User: How can an antibody grip a surface where lysines, arginines and polar amides mingle with hydrophobic side chains? The target is a DUF655 domain-containing protein from Burkholderiales.

Target: MFCHTALALDINQANEAELDSIKGMGPALSAKVLKARSLGAFKDWSDLMQRVSGIRQNKAQQLSEQGLTVNGQTFATKP

Starting Fv: VH: QVQLVQSGAEVKKPGSSVKVSCKASGGSFSTHGTHWVRQAPGQGLEWMGEILPILGATDYNQRFKGRVTITADESTSTAYMELSSLRSEDTAVYYCARAFQEGGAFWLDIWGQGTLVTVSS VL: DIVMTQTPLSLSVTPGQPASISCRSSQSLQYEENKNSLHWYLQKPGQSPQLLIYEVSNRASGVPDRFSGSGSGTDFTLKISRVEAEDVGVYYCMQFFDDPLTFGQGTKLEIK

Folding the sequences together gives this model.
Amino acid sequence: MFCHTALALDINQANEAELDSIKGMGPALSAKVLKARSLGAFKDWSDLMQRVSGIRQNKAQQLSEQGLTVNGQTFATKP
Amino acid sequence: QVQLVQSGAEVKKPGSSVKVSCKASGGSFSTHGTHWVRQAPGQGLEWMGEILPILGATDYNQRFKGRVTITADESTSTAYMELSSLRSEDTAVYYCARAFQEGGAFWLDIWGQGTLVTVSS
Amino acid sequence: DIVMTQTPLSLSVTPGQPASISCRSSQSLQYEENKNSLHWYLQKPGQSPQLLIYEVSNRASGVPDRFSGSGSGTDFTLKISRVEAEDVGVYYCMQFFDDPLTFGQGTKLEIK
């Protein structure tokens, strides 16, 4: 039975098609993500934002609201 | 200590192109974004775009509609900004700046000295 | 684009007196509880901009403690408790919350 809840999609495991399906993640941005990931997995959202130009805090919020995670974490993790 | 040293002033005719260099010293060029910001005479600051040199990854302010190309040469720790199809409105001081990020904080901490580009007939 | 609006655009201050500069953004810059992507720069006459305050209230290295910043969401303030001659220049707020990166119009501080 298919569940109605959205499955979390982790940036370190997503394929190109999965990334391209996220609103605000167009082919140009997903290509940057995949290229950066090939040099090493992303440790956290700060690392993602540092290594992928075009992902700022607003974009990170928007992507996280759609279920994107970095190593299972949502953006703006409480201390 | 990181320093950014830019190429010298240029005088250009409308319709031509200009390429401004920004040489980083003191390390960390490859792993930090280099940003370009311009300032028309008597005006404020306008962001043009950025590059992360280790990946060659760029991002541009769409106001320039593809007239801006930003590149980097890791072997010389130098970023370049090229602006094509120059107009008189492009007369400005062009700055490069280094982005710094720690923990979720992100800002432009080191700036070059600026490069005056004058576009006149 | 996020519009950054500074007031006043010009400020003339007697040395030793306080100064206050307001910056308002067209949308919230808050990305985490008590964290906002708002920064302040000073451009002294004939110089490039230099970082003054990052993330609302953190002074950059070498910035005197007479400079302080406050605010949240869409309303931010830079204060100088006692203006000195070396503080002359143009002050800019800047957001790095969303693309494109945008600056306020600038506030020119002069000594009268």
């Amino acid at each position: 039975m298919f569940c109605h809840t959205a499955l979390a999609l982790d940036i370190n495991q997503a394929n190109e098609a999965e990334l391209d399906s996220i609103k605000g993640m167009g082919p140009a941005l997903s290509a940057k993500v995949l290229k950066a990931r090939s040099l090493g997995a992303f440790k956290d959202w700060s690392d993602l934002m540092q290594r992928v130009s075009g992902i700022r805090q607003n974009k990170a919020q928007q992507l996280s609201e759609q279920g994107l995670t970095v190593n299972g974490q949502t953006f703006a993790t409480k201390p | 200590q990181v320093q950014l040293v830019q190429s010298g002033a240029e005088v250009k005719k409308p319709g031509s192109s200009v390429k401004v260099s920004c040489k980083a010293s003191g390390g960390s060029f490859s792993t930090h974004g280099t940003h370009w910001v311009r300032q028309a005479p008597g005006q404020g600051l306008e962001w043009m775009g950025e590059i992360l040199p280790i990946l060659g990854a760029t991002d541009y302010n769409q106001r320039f509609k593809g007239r801006v190309t930003i590149t980097a040469d890791e072997s010389t720790s130098t970023a370049y900004m090229e602006l094509s199809s120059l107009r008189s409105e492009d007369t400005a001081v062009y700055y490069c700046a280094r982005a710094f990020q720690e923990g979720g904080a992100f800002w432009l901490d080191i700036w070059g000295q600026g490069t005056l580009v004058t576009v006149s007939s | 684009d996020i519009v950054m609006t500074q007031t006043p655009l010009s400020l003339s201050v007697t040395p030793g007196q306080p100064a206050s500069i307001s910056c308002r953004s067209s949308q919230s810059l808050q990305y985490e509880e008590n964290k906002n992507s708002l920064h302040w720069y000073l451009q002294k006459p004939g110089q490039s901009p230099q970082l003054l305050i990052y993330e609302v209230s953190n002074r950059a290295s070498g910035v005197p403690d007479r400079f302080s910043g406050s605010g949240s969401g869409t309303d931010f303030t830079l204060k100088i408790s006692r203006v000195e001659a070396e503080d002359v220049g143009v002050y800019y707020c800047m957001q790095f919350f969303d693309d494109p990166l945008t600056f306020g119009q600038g506030t020119k501080l002069e000594i009268k």

Advisor: It has to compensate for the water those polar groups give up. All structures and outcomes here are computed, not measured. Numbering runs sequentially along each chain.

User: Is it true that arginines in place of VL Tyr31 and Ser37 would leave binding unaffected?

Advisor: No, predicted binding drops sharply. Originally, VL Tyr31 rests against target Gln57, which VL Ser37 only grazes. The candidate has no reliable pose, so crowding or repulsion near this basic surface is only an inference.

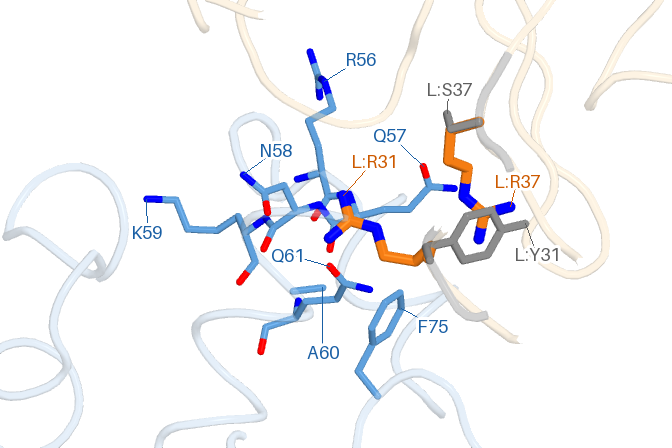
Arginines in place of VL Tyr31 and Ser37 are overlaid on the earlier pose near target Arg56 and Gln57, with old side chains gray, new ones orange and target residues blue. In every panel, a dashed line is a polar contact in that particular model; the description keeps to bonds found in a majority of the models.

User: Should aspartate in place of VL Phe97 go into the affinity-maturation round?

Advisor: No; it is predicted to undermine binding. The phenylalanine lies against target Gln57, Asn58 and Gln61, pairing backbones with the first two. Aspartate gives no dependable pose, plausibly because it cannot replace the ring's packing.

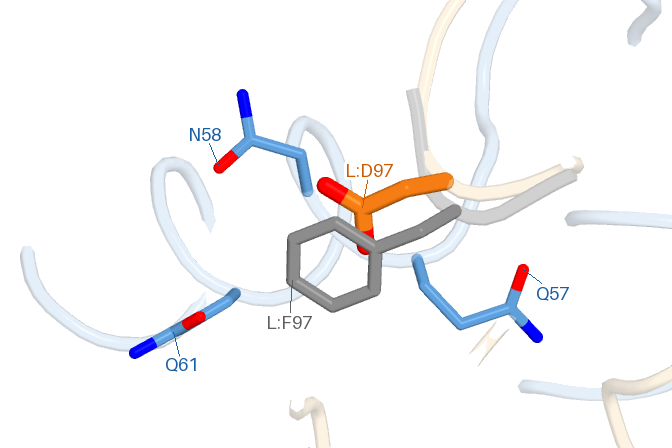
Aspartate in place of VL Phe97 appears beside target Gln57, Asn58 and Gln61.

User: Are tyrosine in place of VH Gln101 and threonine in place of VL Phe97 likely to strengthen binding?

Advisor: No, modelled binding weakens greatly. Besides the ring, this removes a glutamine that touches target Gln50 and hydrogen-bonds to the target's Ser46 backbone. The new pose is uncertain, and neither substitution can be blamed alone.

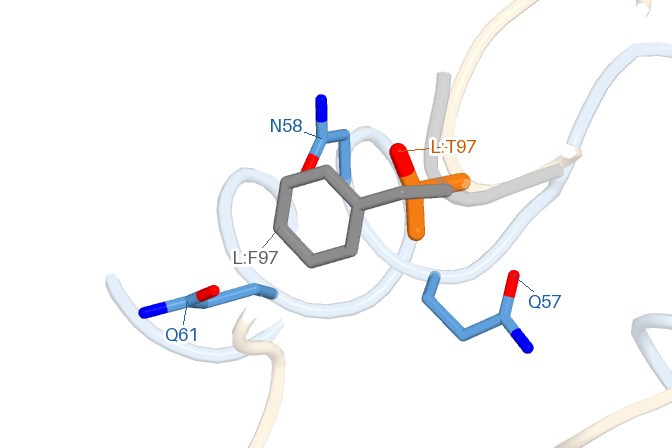
Threonine in place of VL Phe97 is drawn with target Gln57, Asn58 and Gln61.

User: Does the candidate with glutamate in place of VH Leu55 retain less affinity than the running best?

Advisor: No, predicted affinity is about the same. Glutamate keeps the backbone hydrogen bond to target Lys35 and contact with Ala36 and Arg51. Leucine's packing against target Lys35 and Leu39 disappears and seems dispensable. The start remains the running best.

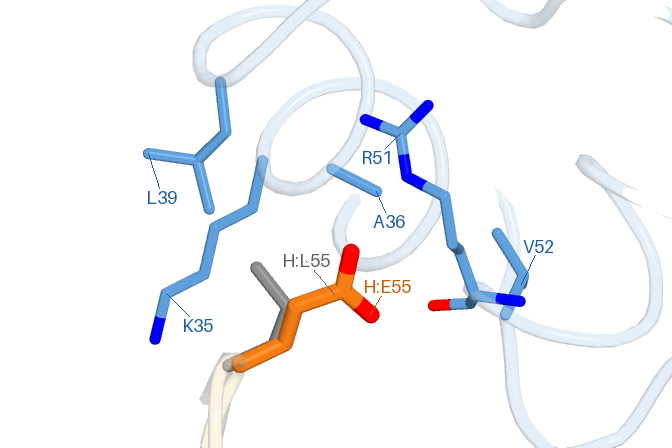
Glutamate in place of VH Leu55 appears near target Lys35, Ala36, Leu39 and Arg51.

User: What happens to affinity with asparagine in place of VL Phe97?

Advisor: Computed affinity falls steeply. No trustworthy pose replaces the ring's contacts with target Gln57, Asn58 and Gln61. Asparagine is neutral, so the missing ring probably explains aspartate's result better than charge does.

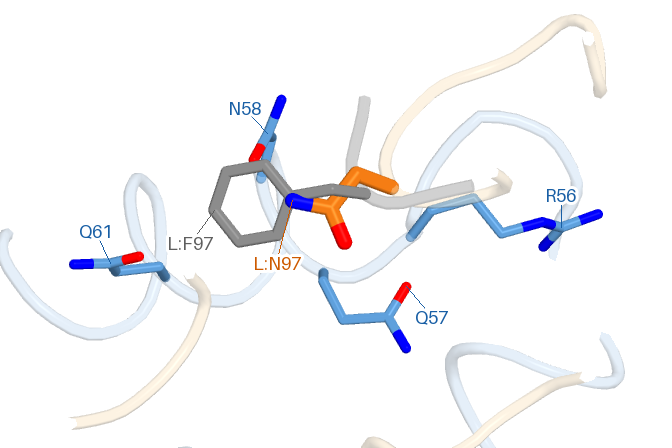
Asparagine in place of VL Phe97 is shown with target Gln57, Asn58 and Gln61.

User: Would phenylalanine in place of VH Gly33 leave binding unaffected?

Advisor: No, predicted binding rises, making this the running best. Glycine has no steady contact, whereas the ring reaches from CDR-H1 to target Gln50 and Ser53, apparently filling vacant space. VH Thr31 gains a backbone hydrogen bond to target Gln50, although VH Glu50 and Ala57 lose some packing.

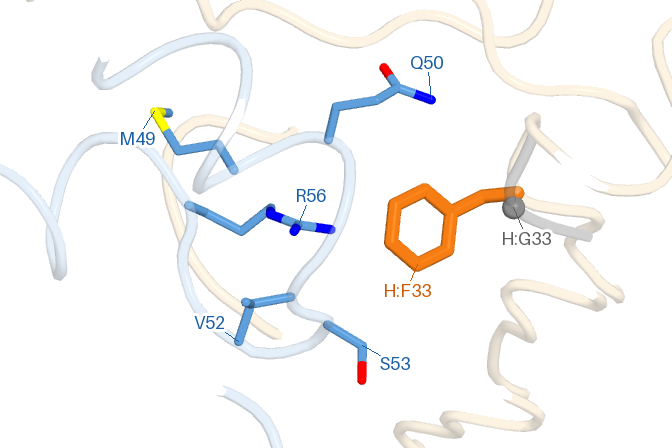
Phenylalanine in place of VH Gly33 appears beside target Gln50 and Ser53.

User: Should threonine in place of VH Ala57 and serine in place of VL Asn36 go forward?

Advisor: Yes; the pair boosts modelled binding and joins the running best. The alanine only brushes target Ser53, while threonine settles against target Lys32. VH Leu55 loses contact with target Arg51. Neither residue at VL 36 steadily touches the target, but the two effects are not separated.

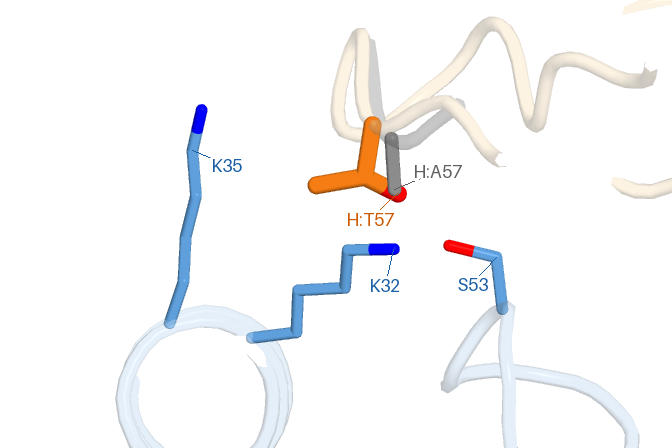
Threonine in place of VH Ala57 is drawn with target Lys32, Lys35 and Ser53.

User: Is leucine in place of VH Gly104 likely to strengthen binding?

Advisor: Yes, that is the prediction, and it is carried forward. This CDR-H3 position keeps its backbone hydrogen bond to target Gln57 and now meets Trp45, Ser46 and Phe75, probably shielding hydrophobic surface from water. Elsewhere, VH Glu50 and Asp59 gain contacts around target Gly54, while VH Thr31 loses its hydrogen bond and VH Phe106 leaves target Arg56.

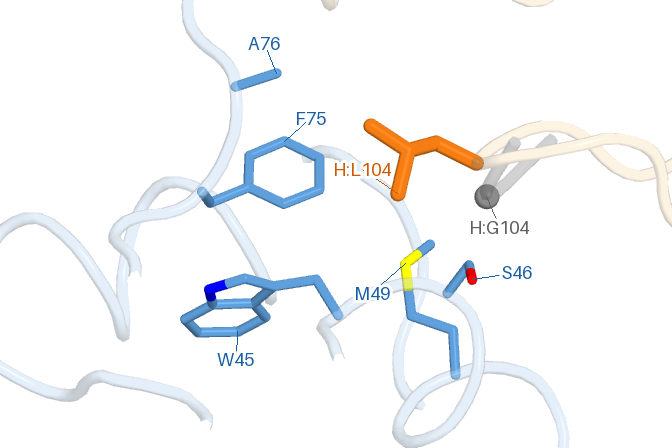
Leucine in place of VH Gly104 appears beside target Trp45, Ser46 and Phe75.

User: Does the candidate with asparagine in place of VL Asp98 retain less affinity?

Advisor: No, computed affinity is similar, so aspartate stays. Both residues touch and hydrogen-bond to target Asn58, suggesting that this contact needs no charge.

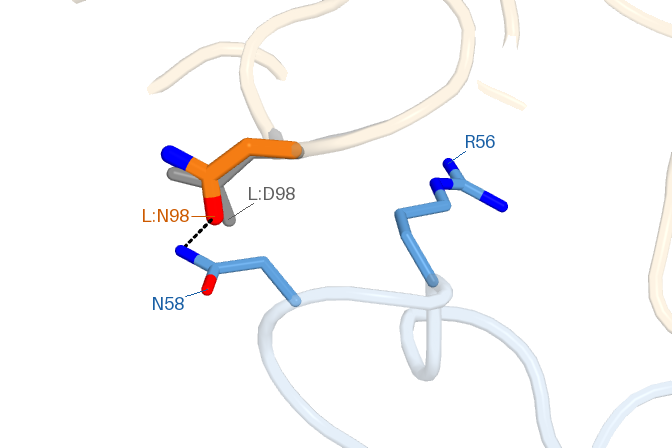
Asparagine in place of VL Asp98 is shown with target Arg56 and Asn58.

User: What happens with tyrosine in place of VH Gly103 and glycine in place of VL Tyr31?

Advisor: Predicted affinity falls. Where VH Gly103 skims target Ser46, tyrosine makes a backbone hydrogen bond and also reaches target Pro79. However, VL 31 gives up target Gln57 and merely grazes Gln61, and VH Glu50, VH Thr58 and VL Phe97 shed contacts. The losses seem to outweigh the gains.

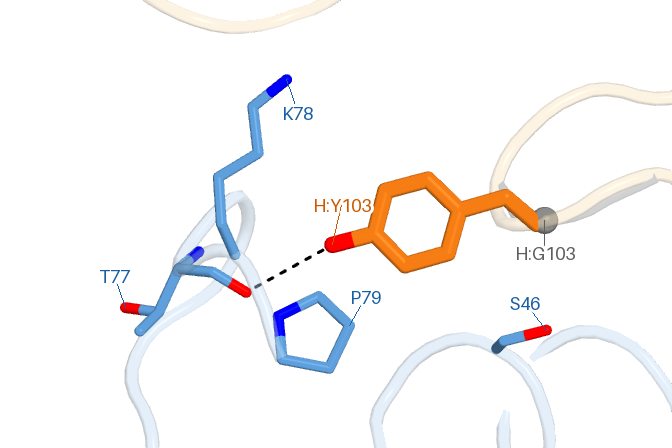
Tyrosine in place of VH Gly103 appears near target Ser46 and Pro79.

User: Is it true that proline in place of VH Gln101 and tyrosine in place of VL Phe97 would leave binding unaffected?

Advisor: Yes, modelled binding is essentially unaffected, and the running best stands. Proline still touches target Gln50 but loses the hydrogen bond to Ser46. Tyrosine loses target Gln61 yet keeps the packing and backbone bonds with Gln57 and Asn58, consistent with either aromatic ring serving.

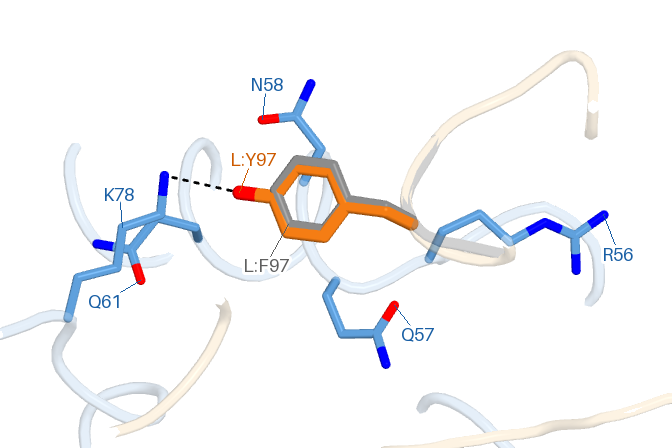
Tyrosine in place of VL Phe97 is drawn with target Gln57, Asn58 and Gln61.

User: Should glutamate in place of VH Asp59 go into the maturation round?

Advisor: Optional; predicted binding hardly moves, and aspartate stays. The longer acid trades a salt bridge with target Arg56 for one with Lys32, keeping contact with Gly54 but not Ser53. One bridge may compensate for the other.

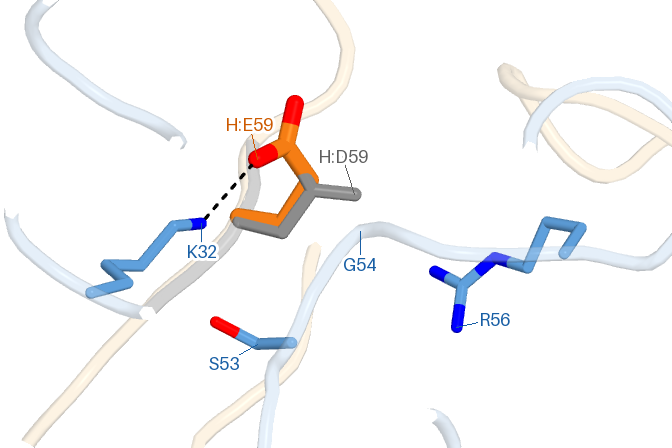
Glutamate in place of VH Asp59 appears with target Lys32, Gly54 and Arg56.

User: Are proline in place of VH Asp59 and valine in place of VL Phe97 likely to strengthen binding?

Advisor: No, computed binding is far weaker. Proline keeps contact with target Ser53 but loses Gly54 and the Arg56 salt bridge, and neighbouring VH Thr58 loses its backbone hydrogen bonds. Valine holds target Gln57 and Asn58 but misses Gln61. Either substitution could contribute.

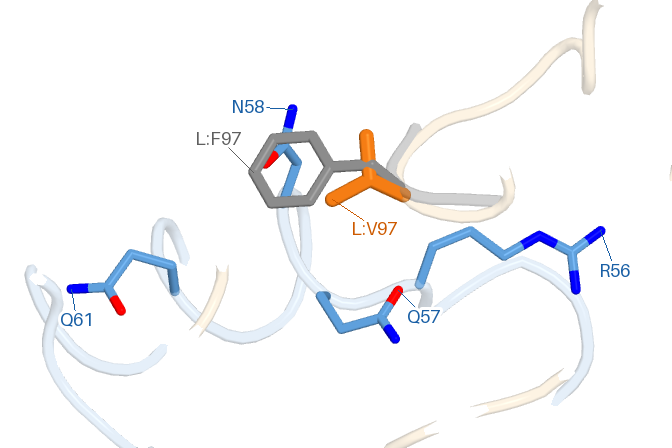
Valine in place of VL Phe97 is shown with target Gln57, Asn58 and Gln61.

User: Does the candidate with leucine in place of VH Thr57 and phenylalanine in place of VH Leu104 retain less affinity?

Advisor: No, it is expected to retain about the same, so neither is adopted. Leucine meets target Lys32 as threonine does. Phenylalanine keeps the contacts of VH 104 and adds target Met49, but the extra bulk brings no evident benefit in this pairing.

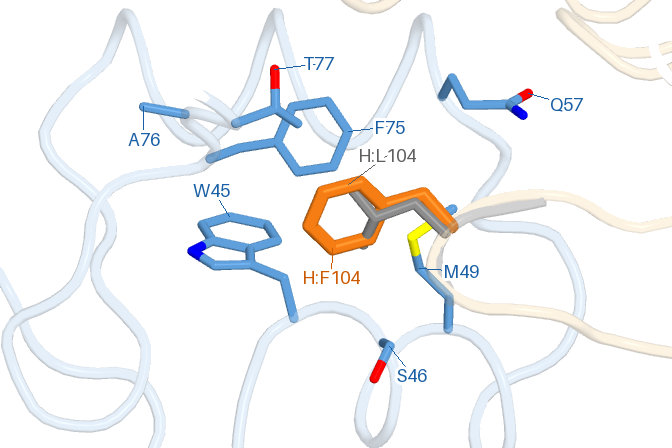
Phenylalanine in place of VH Leu104 appears beside target Trp45, Met49 and Phe75.

User: What happens to affinity with leucine in place of VL Glu33?

Advisor: Predicted affinity holds steady, and glutamate stays. It touches target Pro79, whereas leucine finds no lasting partner, and VL Phe97 slips off target Gln61. Both contacts appear peripheral.

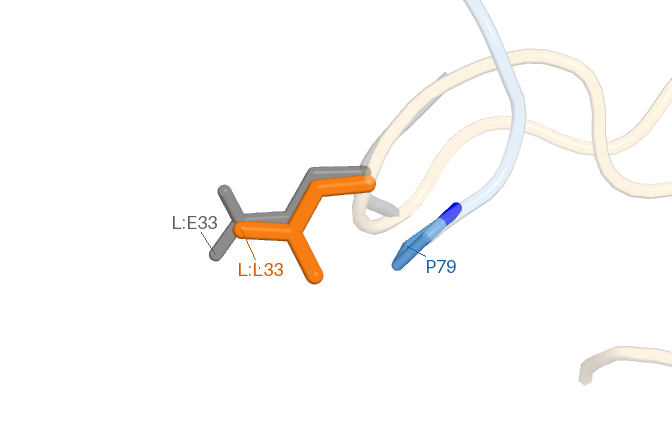
Leucine in place of VL Glu33 is drawn with target Pro79.

User: Which design is best overall?

Advisor: The one with phenylalanine in place of VH Gly33, threonine in place of VH Ala57, leucine in place of VH Gly104 and serine in place of VL Asn36. It is predicted to bind far better than the start, with a confidently modelled interface.

Final Fv: VH: QVQLVQSGAEVKKPGSSVKVSCKASGGSFSTHFTHWVRQAPGQGLEWMGEILPILGTTDYNQRFKGRVTITADESTSTAYMELSSLRSEDTAVYYCARAFQEGLAFWLDIWGQGTLVTVSS VL: DIVMTQTPLSLSVTPGQPASISCRSSQSLQYEENKSSLHWYLQKPGQSPQLLIYEVSNRASGVPDRFSGSGSGTDFTLKISRVEAEDVGVYYCMQFFDDPLTFGQGTKLEIK

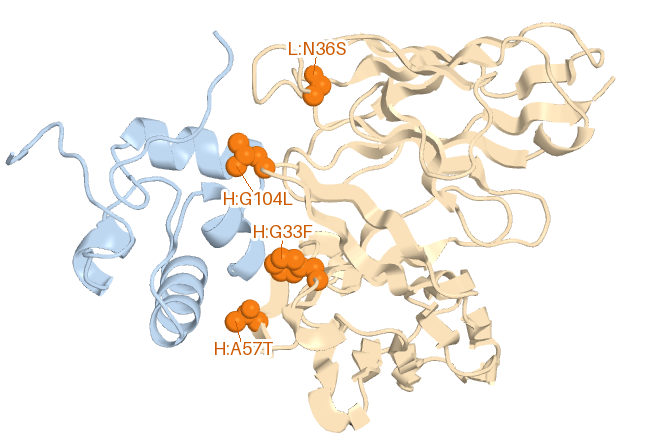
The whole complex shows the target in pale blue, the binder in pale orange and side chains that differ from the start as orange spheres.

User: What does this target want from a binder?

Advisor: The predictions favor an aromatic ring at VL 97 against target Gln57 and Asn58, phenylalanine at VH 33 against target Gln50 and Ser53, and a sizeable hydrophobic residue at VH 104 against target Trp45 and Phe75. More tentatively, they favor threonine or leucine at VH 57, tyrosine at VL 31 and an acid at VH 59, with VH Glu50 and VL Asp99 bridging to target Arg56.

They disfavor small polar residues at VL 97, paired arginines at VL 31 and 37, tyrosine at VH 103 combined with glycine at VL 31, and proline at VH 59 combined with valine at VL 97.